# Substitutions in a minibinder against a STAS domain-containing protein

The target is a STAS domain-containing protein from Halomonadaceae.

Target sequence: MTTLLSMPQVSLIAQPCALAVQGDLNVNAAAELAAAGVKWLESSRLADVVLDFSGVTKASSAAISVLFEWLRACHSLGIVVTSIALSTPLERLTSLAELDALIGSPNAEA

Starting binder sequence: SDAEPRRAQERIANFVKKVYGVSEENAREALERAFEKLKREGELALWRESKRGRLQLITMFIGELLDAIREIEAAQ

Folding the sequences together gives this model.
């Protein structure tokens, strides 16, 4: 695993087929994390990826915007997102926006 | 029918409108562009194929929606 970006309150970590965020993804970090993740996705040549936000410690629309920017990049690059893992605060935020079933963690293929 | 994927995509567009500060008019135009493109390309069938197909359709919609927003705003 590789640390792509390390800021005082949040880190971006690459794993073989996963892009993970750990810490407080606030508005101050969002643009830089989004860009770093997109850059990694562009160079990865992956067919599939997991987007792992389970380590995000606070509910934040900035965190969801980073997720959405990475989903756009994956679509543009032809990378299949196989799962999205959300932390409890982010799951609660998506439920309030009525997005819970859409971007939750569909871990098993049906 | 396309009603379920349409309603899901409307919820995403509403979220994007609020978070990205997009006007109601521009968000609606972007939604229509993104939805009609995916419908024309036959992608809406993914909704019924599996949970992964649904996730793939949502991923594609978010990508197309954000691209449409950028295109619309660049033209203003």
């Amino acid at each position: 695993m590789t640390t792509l970006l390390s800021m005082p309150q949040v880190s971006l970590i690459a794993q073989p087929c996963a892009l993970a965020v750990q810490g407080d993804l606030n508005v101050n970090a969002a643009a830089e994390l989004a860009a770093a993740g997109v850059k990694w996705l562009e160079s990865s040549r992956l067919a599939d990826v997991v987007l792992d936000f389970s380590g995000v410690t606070k509910a934040s629309s900035a965190a969801i915007s980073v997720l959405f920017e990475w989903l756009r990049a994956c679509h543009s690059l032809g990378i299949v997102v196989t799962s999205i893992a959300l932390s409890t605060p982010l799951e609660r935020l998506t439920s309030l926006a009525e997005l819970d079933a859409l971007i939750g963690s569909p871990n098993a293929e049906a | 029918s396309d009603a379920e994927p349409r309603r899901a995509q409307e919820r995403i567009a509403n979220f994007v409108k609020k978070v990205y500060g997009v006007s109601e008019e521009n968000a609606r135009e972007a939604l229509e562009r993104a939805f009609e493109k995916l419908k024309r390309e036959g992608e809406l069938a993914l909704w019924r194929e599996s949970k992964r197909g649904r996730l793939q359709l949502i991923t594609m919609f978010i990508g197309e929606l954000l691209d449409a927003i950028r295109e619309i705003e660049a033209a203003q």

All structures and binding outcomes described here are computed predictions, and none comes from an assay.

## Step 1: K18L

K18L is predicted to be tolerated. Position 18 lies in the binder's first helix, where neither lysine nor leucine makes lasting contact with the target, which probably explains why removing the charge matters so little. The starting design remains the reference, meaning the best design so far and the basis for the next substitution.

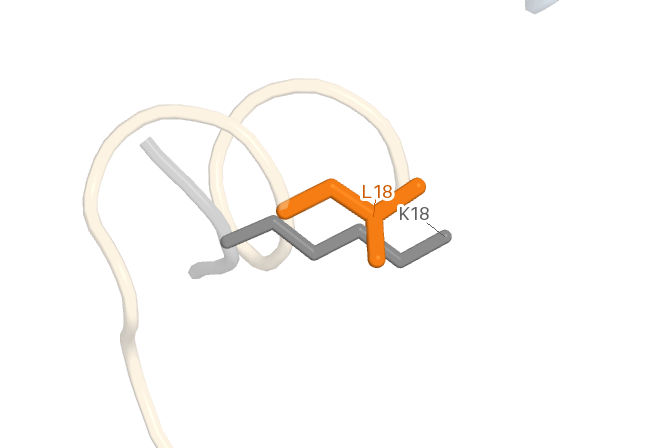
Close-up of K18L, with no target residue near enough to draw; in the close-ups, old side chains are gray, new ones orange and target residues blue. These views use one predicted model apiece and draw its polar contacts as dashes; a bond that most other predictions lack is treated as absent in the text.

## Step 2: F15I/S50K

F15I/S50K outperforms the reference in silico. In binder helix 1, F15 lies against the target's hydrophobic I64, F68, A97 and L99, whereas the smaller isoleucine reaches only I64. Loop position 50 stays clear of the target as either serine or lysine.

The binder also moves. Its A8, K18 and V19 gain contacts with target E98, S61 and S65, respectively, while its V16 and Y20 leave target F68 and S65. This reseating may account for the gain, but neither substitution can be credited alone. Both are carried forward.

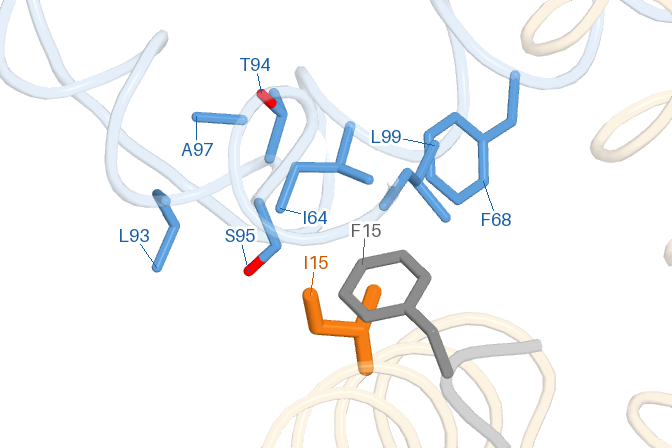
Close-up of F15I with target I64, F68, T94, A97 and L99 among the residues drawn.

## Step 3: I15V/L66A

For I15V/L66A, the predicted effect is strongly negative. In the reference, binder I15 touches target I64, and L66, in binder helix 4, rests against target F68, E69 and R72. The variant cannot be placed on the target reliably, so its contacts are unknown. Shortening two hydrophobic side chains plausibly removes too much buried surface, though either could be responsible. Both are dropped.

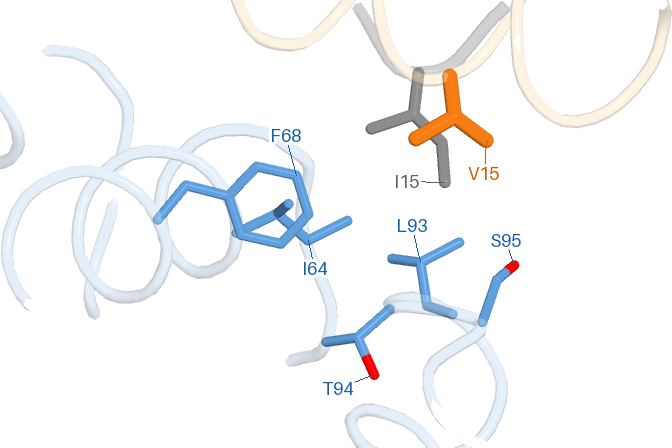
Close-up of I15V, with the variant laid onto the earlier pose, near target I64, F68 and T94.

## Step 4: L55V

L55V leaves the score essentially level. From binder helix 4, leucine covers target T82, S83 and I84, where a loop leads into a strand. Valine keeps I84 and meets V81 in place of the other two, and binder T59 also reaches target V81. A smaller branched hydrophobe seems adequate here, but with no gain the reference keeps leucine.

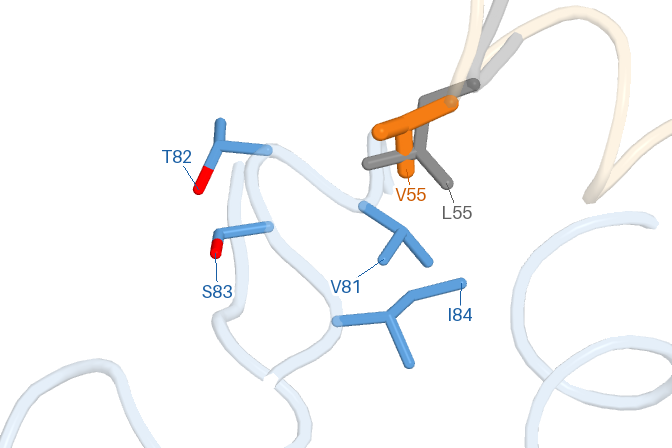
Close-up of L55V beside target V81, T82, S83 and I84.

## Step 5: R54K

R54K is predicted to be tolerated. In binder helix 4, arginine forms a salt bridge with target D100 and a hydrogen bond to the backbone of target L96. The shorter lysine sustains neither, and binder A8 and K18 lose their contacts with target E98 and S61. These interactions apparently add little, perhaps because exposed polar groups can pair with water instead. R54 stays.

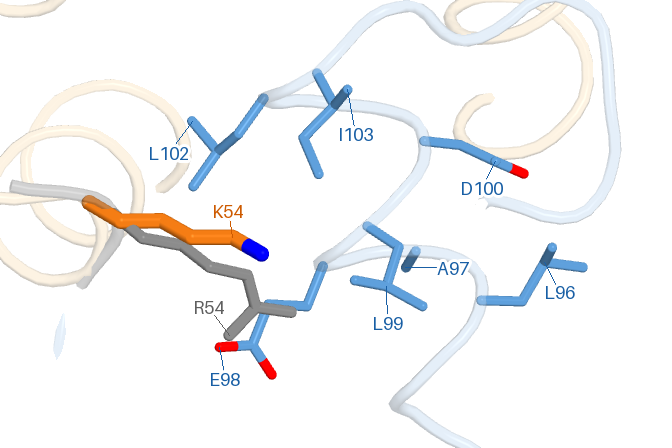
Close-up of R54K with target L96, D100 and neighboring residues.

## Step 6: I15M

I15M is superior by the score. Where isoleucine touches only target I64, methionine extends to F68 and T94 as well. Binder I12 gains a contact with target E98, while binder K18 leaves target S61. A long, flexible, nonpolar side chain can follow an uneven surface, and that reach is a likely source of the benefit. This design becomes the reference.

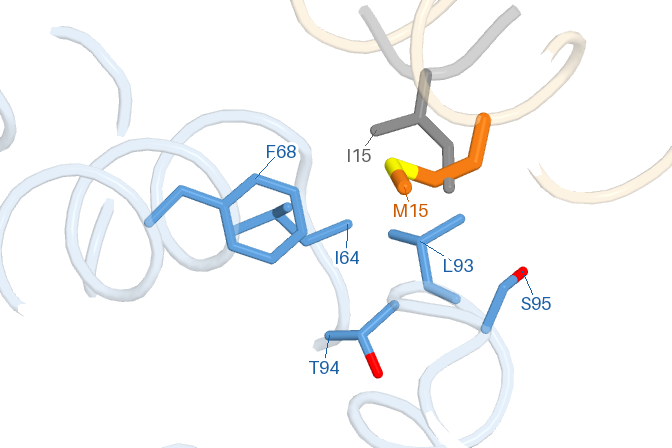
Close-up of I15M with target I64, F68, L93, T94 and S95.

## Step 7: L55S

L55S is predicted to be severely damaging. Binder L55 spans target V81 through I84 in the reference, but with serine no dependable arrangement of the complex emerges. Serine is small and polar, so it presumably cannot shield target V81 and I84 as leucine or valine does. The substitution is discarded.

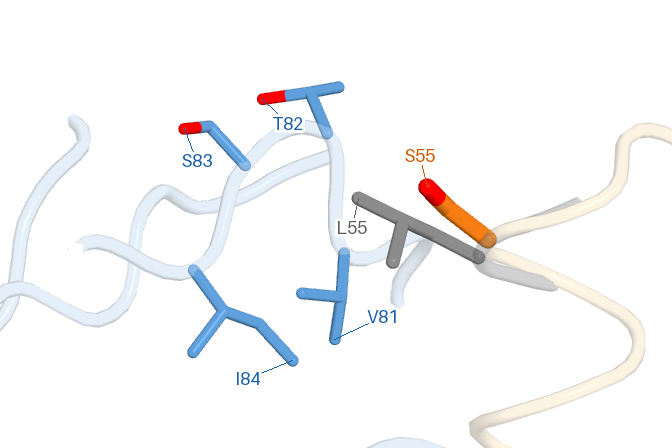
Close-up of L55S, with the variant laid onto the earlier pose, beside target V81, T82, S83 and I84.

## Step 8: L55W

L55W underperforms in silico. Tryptophan retains leucine's contacts with target T82, S83 and I84, gives up V81 and reaches L96. The broad, rigid ring may fit poorly at a site that accepts leucine and valine, so hydrophobic bulk alone seems insufficient. The reference is unchanged.

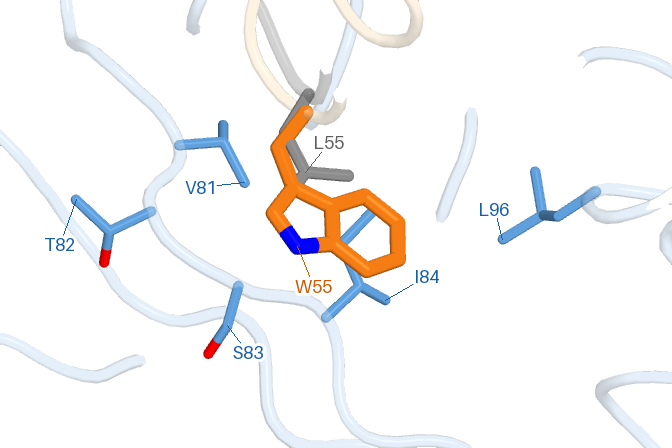
Close-up of L55W with target V81, T82, S83, I84 and L96.

## Step 9: Q9A

Q9A is predicted to be advantageous. Glutamine, in binder helix 1, only grazes target L102, and alanine has no persistent contact. The binder settles differently, however: its V16 returns to target F68, and its Y20 lies against target S65 and hydrogen-bonds to that residue's backbone. Binder A8 and I12 release target E98, and binder F35 releases target L102.

The benefit therefore looks indirect. Alanine favors helices, and its small size may let the far end of helix 1 sit more snugly. Q9A joins the reference.

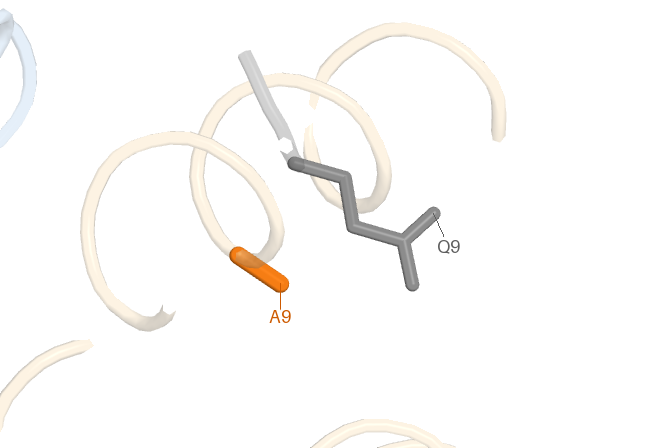
Close-up of Q9A, with the old binder laid onto the new pose and no target residue near enough to draw.

## Step 10: D2N

The predicted effect of D2N is neutral. This position lies in a loop at the binder's N-terminus, and neither residue engages the target, so the lost negative charge probably has little to influence. D2 is retained.

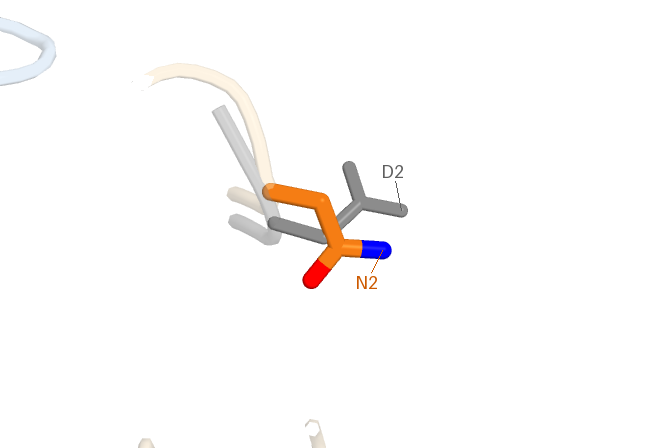
Close-up of D2N, with no target residue near enough to draw.

## Step 11: M60P

M60P is far inferior by the score. Both methionine and proline touch target H75, and binder T59 gains a contact with it too, so the contacts do not explain the loss. The backbone is the likelier cause. Proline lacks the amide hydrogen needed for helical hydrogen bonding and may strain binder helix 4, which carries much of the interface. M60 stays.

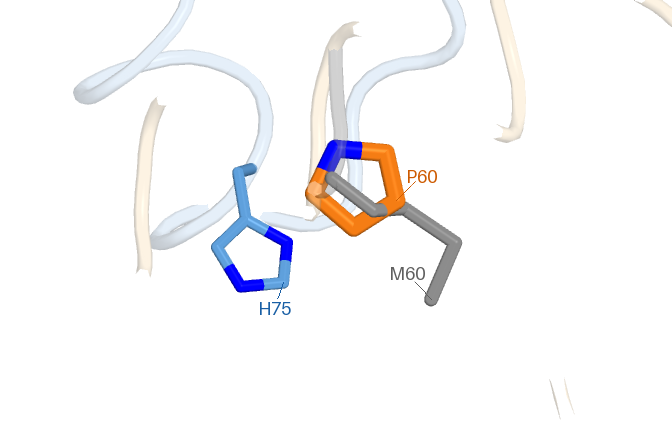
Close-up of M60P next to target H75.

## Step 12: M15Q/Y20I

M15Q/Y20I underperforms by a wide margin in silico. Binder M15 covers target I64, F68, A97 and L99, whereas polar glutamine keeps only L99 and adds L96. Binder Y20 rests on target S65 and F68 and hydrogen-bonds to E69 and the S65 backbone; isoleucine merely brushes S65. Binder V19 trades target S61 for F68, and binder L55 loses target V81 and S83.

Lost nonpolar coverage and lost hydrogen bonds could both contribute, and this step cannot separate them. Neither substitution is kept.

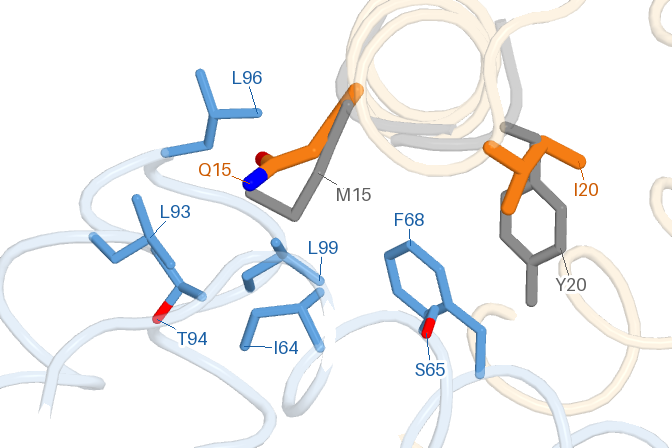
Close-up of M15Q/Y20I with target I64, S65, F68, L96 and L99 among the residues drawn.

## Step 13: K18L

K18L, now made on the current reference, is again predicted to be tolerated. As in step 1, neither side chain holds a contact with the target. Position 18 appears indifferent to this exchange in both backgrounds, and lysine remains.

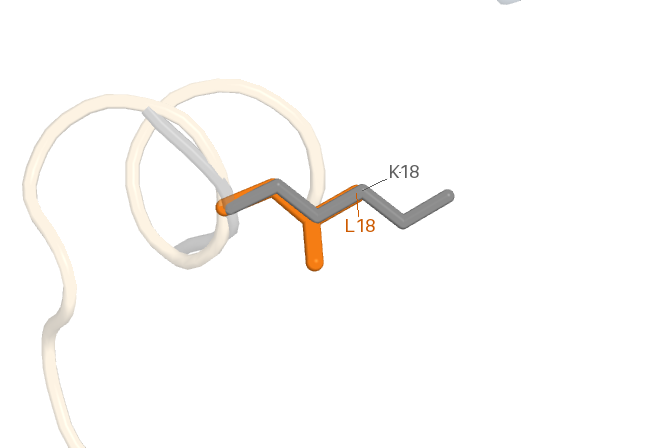
Close-up of K18L, with no target residue close enough to show.

## Step 14: Y20N

Y20N has a large negative predicted effect. Tyrosine's interactions with target S65, F68 and E69 give way to a hydrogen bond from asparagine to target S61, and the binder adopts another orientation. Because this substitution stands alone, it shows that the predictions depend on Y20. Tyrosine probably succeeds by combining an aromatic surface with a far-reaching hydroxyl, which neither asparagine nor isoleucine offers. It is retained.

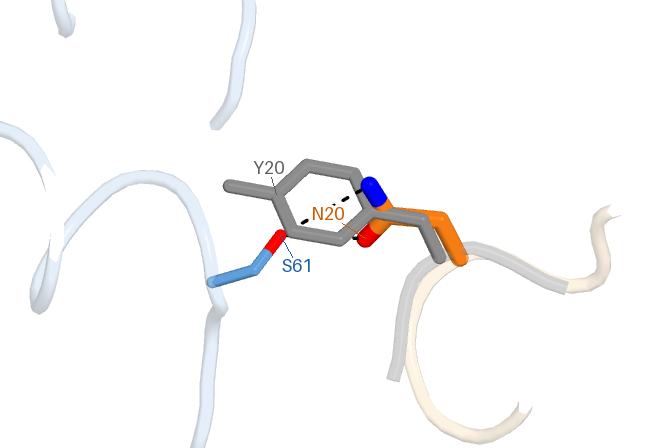
Close-up of Y20N, with the old binder laid onto the new pose, near target S61.

## Step 15: L55M

L55M is predicted to be highly damaging. Methionine keeps leucine's contacts with target V81 and I84 and loses only S83. Valine touches the same residues without penalty in step 4, albeit in an earlier reference, so the contacts do not account for this result. The site may prefer a compact, branched shape to a long, flexible one. L55 stays.

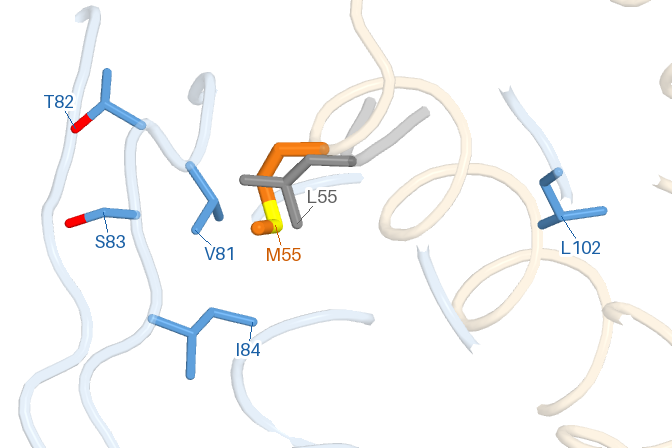
Close-up of L55M with target V81, T82, S83, I84 and L102.

## Step 16: M15I/K50F

M15I/K50F performs on a par with the reference in silico. At binder position 15, isoleucine keeps target F68, A97 and L99 but loses I64. In the binder loop, K50 touches target A108, while phenylalanine stays clear of the target.

Isoleucine covers more of the patch here than in step 2, which may narrow methionine's advantage, although the two substitutions could also offset each other. Neither is adopted.

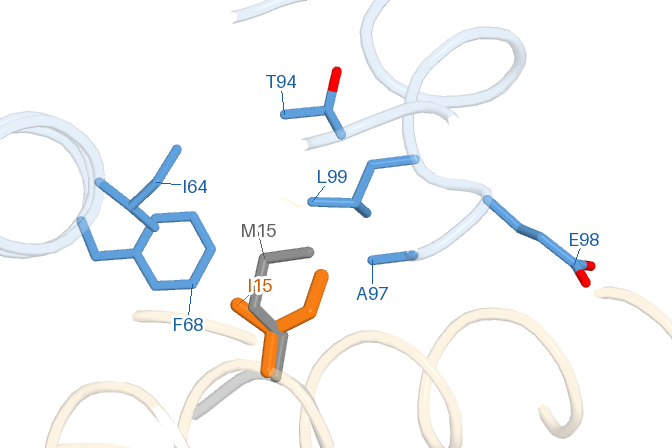
Close-up of M15I with target I64, F68, T94, A97, E98 and L99.

## The overall best design

The best design is the reference from step 9, which differs from the start by Q9A/F15M/S50K. It is far superior to the start by the score, and its interface is predicted with confidence.

Final binder sequence: SDAEPRRAAERIANMVKKVYGVSEENAREALERAFEKLKREGELALWREKKRGRLQLITMFIGELLDAIREIEAAQ

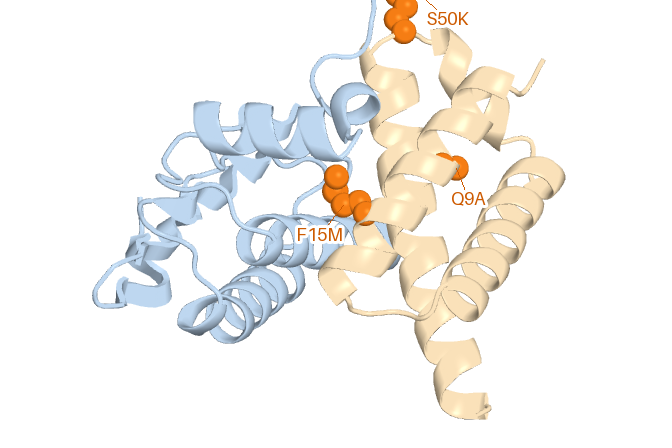
The whole final complex, with the target in pale blue, the binder in pale orange and side chains that differ from the start as orange spheres.

## What this target wants from a binder

The predictions favor nonpolar coverage of the target's helical surface around F68, supplied by two binder helices. In helix 1, position 15 suits a flexible hydrophobe facing target I64, F68, A97 and L99. Methionine is favored, though isoleucine can serve in some backgrounds. Binder V16 and V19 extend this surface, and position 20 favors tyrosine, which both contacts target F68 and hydrogen-bonds to target S65 and E69. Alanine is preferred to glutamine at position 9, probably through how the helix sits.

In helix 4, position 55 favors a branched aliphatic residue, leucine or valine, against target V81 and I84. Binder I58, T59, I62 and L66 cover target L102, L71 and F68, and binder M60 meets target H75. Binder E64 hydrogen-bonds to target H75, while binder D67 and R11 form salt bridges with target R72 and E98, respectively. These polar pairs are untested individually, and the tolerance of R54K shows that a modelled salt bridge need not matter. Binder positions 2 and 18 accept the substitutions tried.

The predictions disfavor serine, tryptophan or methionine at binder position 55, asparagine at 20 and proline at 60. They also argue against the pairs I15V/L66A and M15Q/Y20I, both of which reduce the nonpolar surface offered to the region around target F68.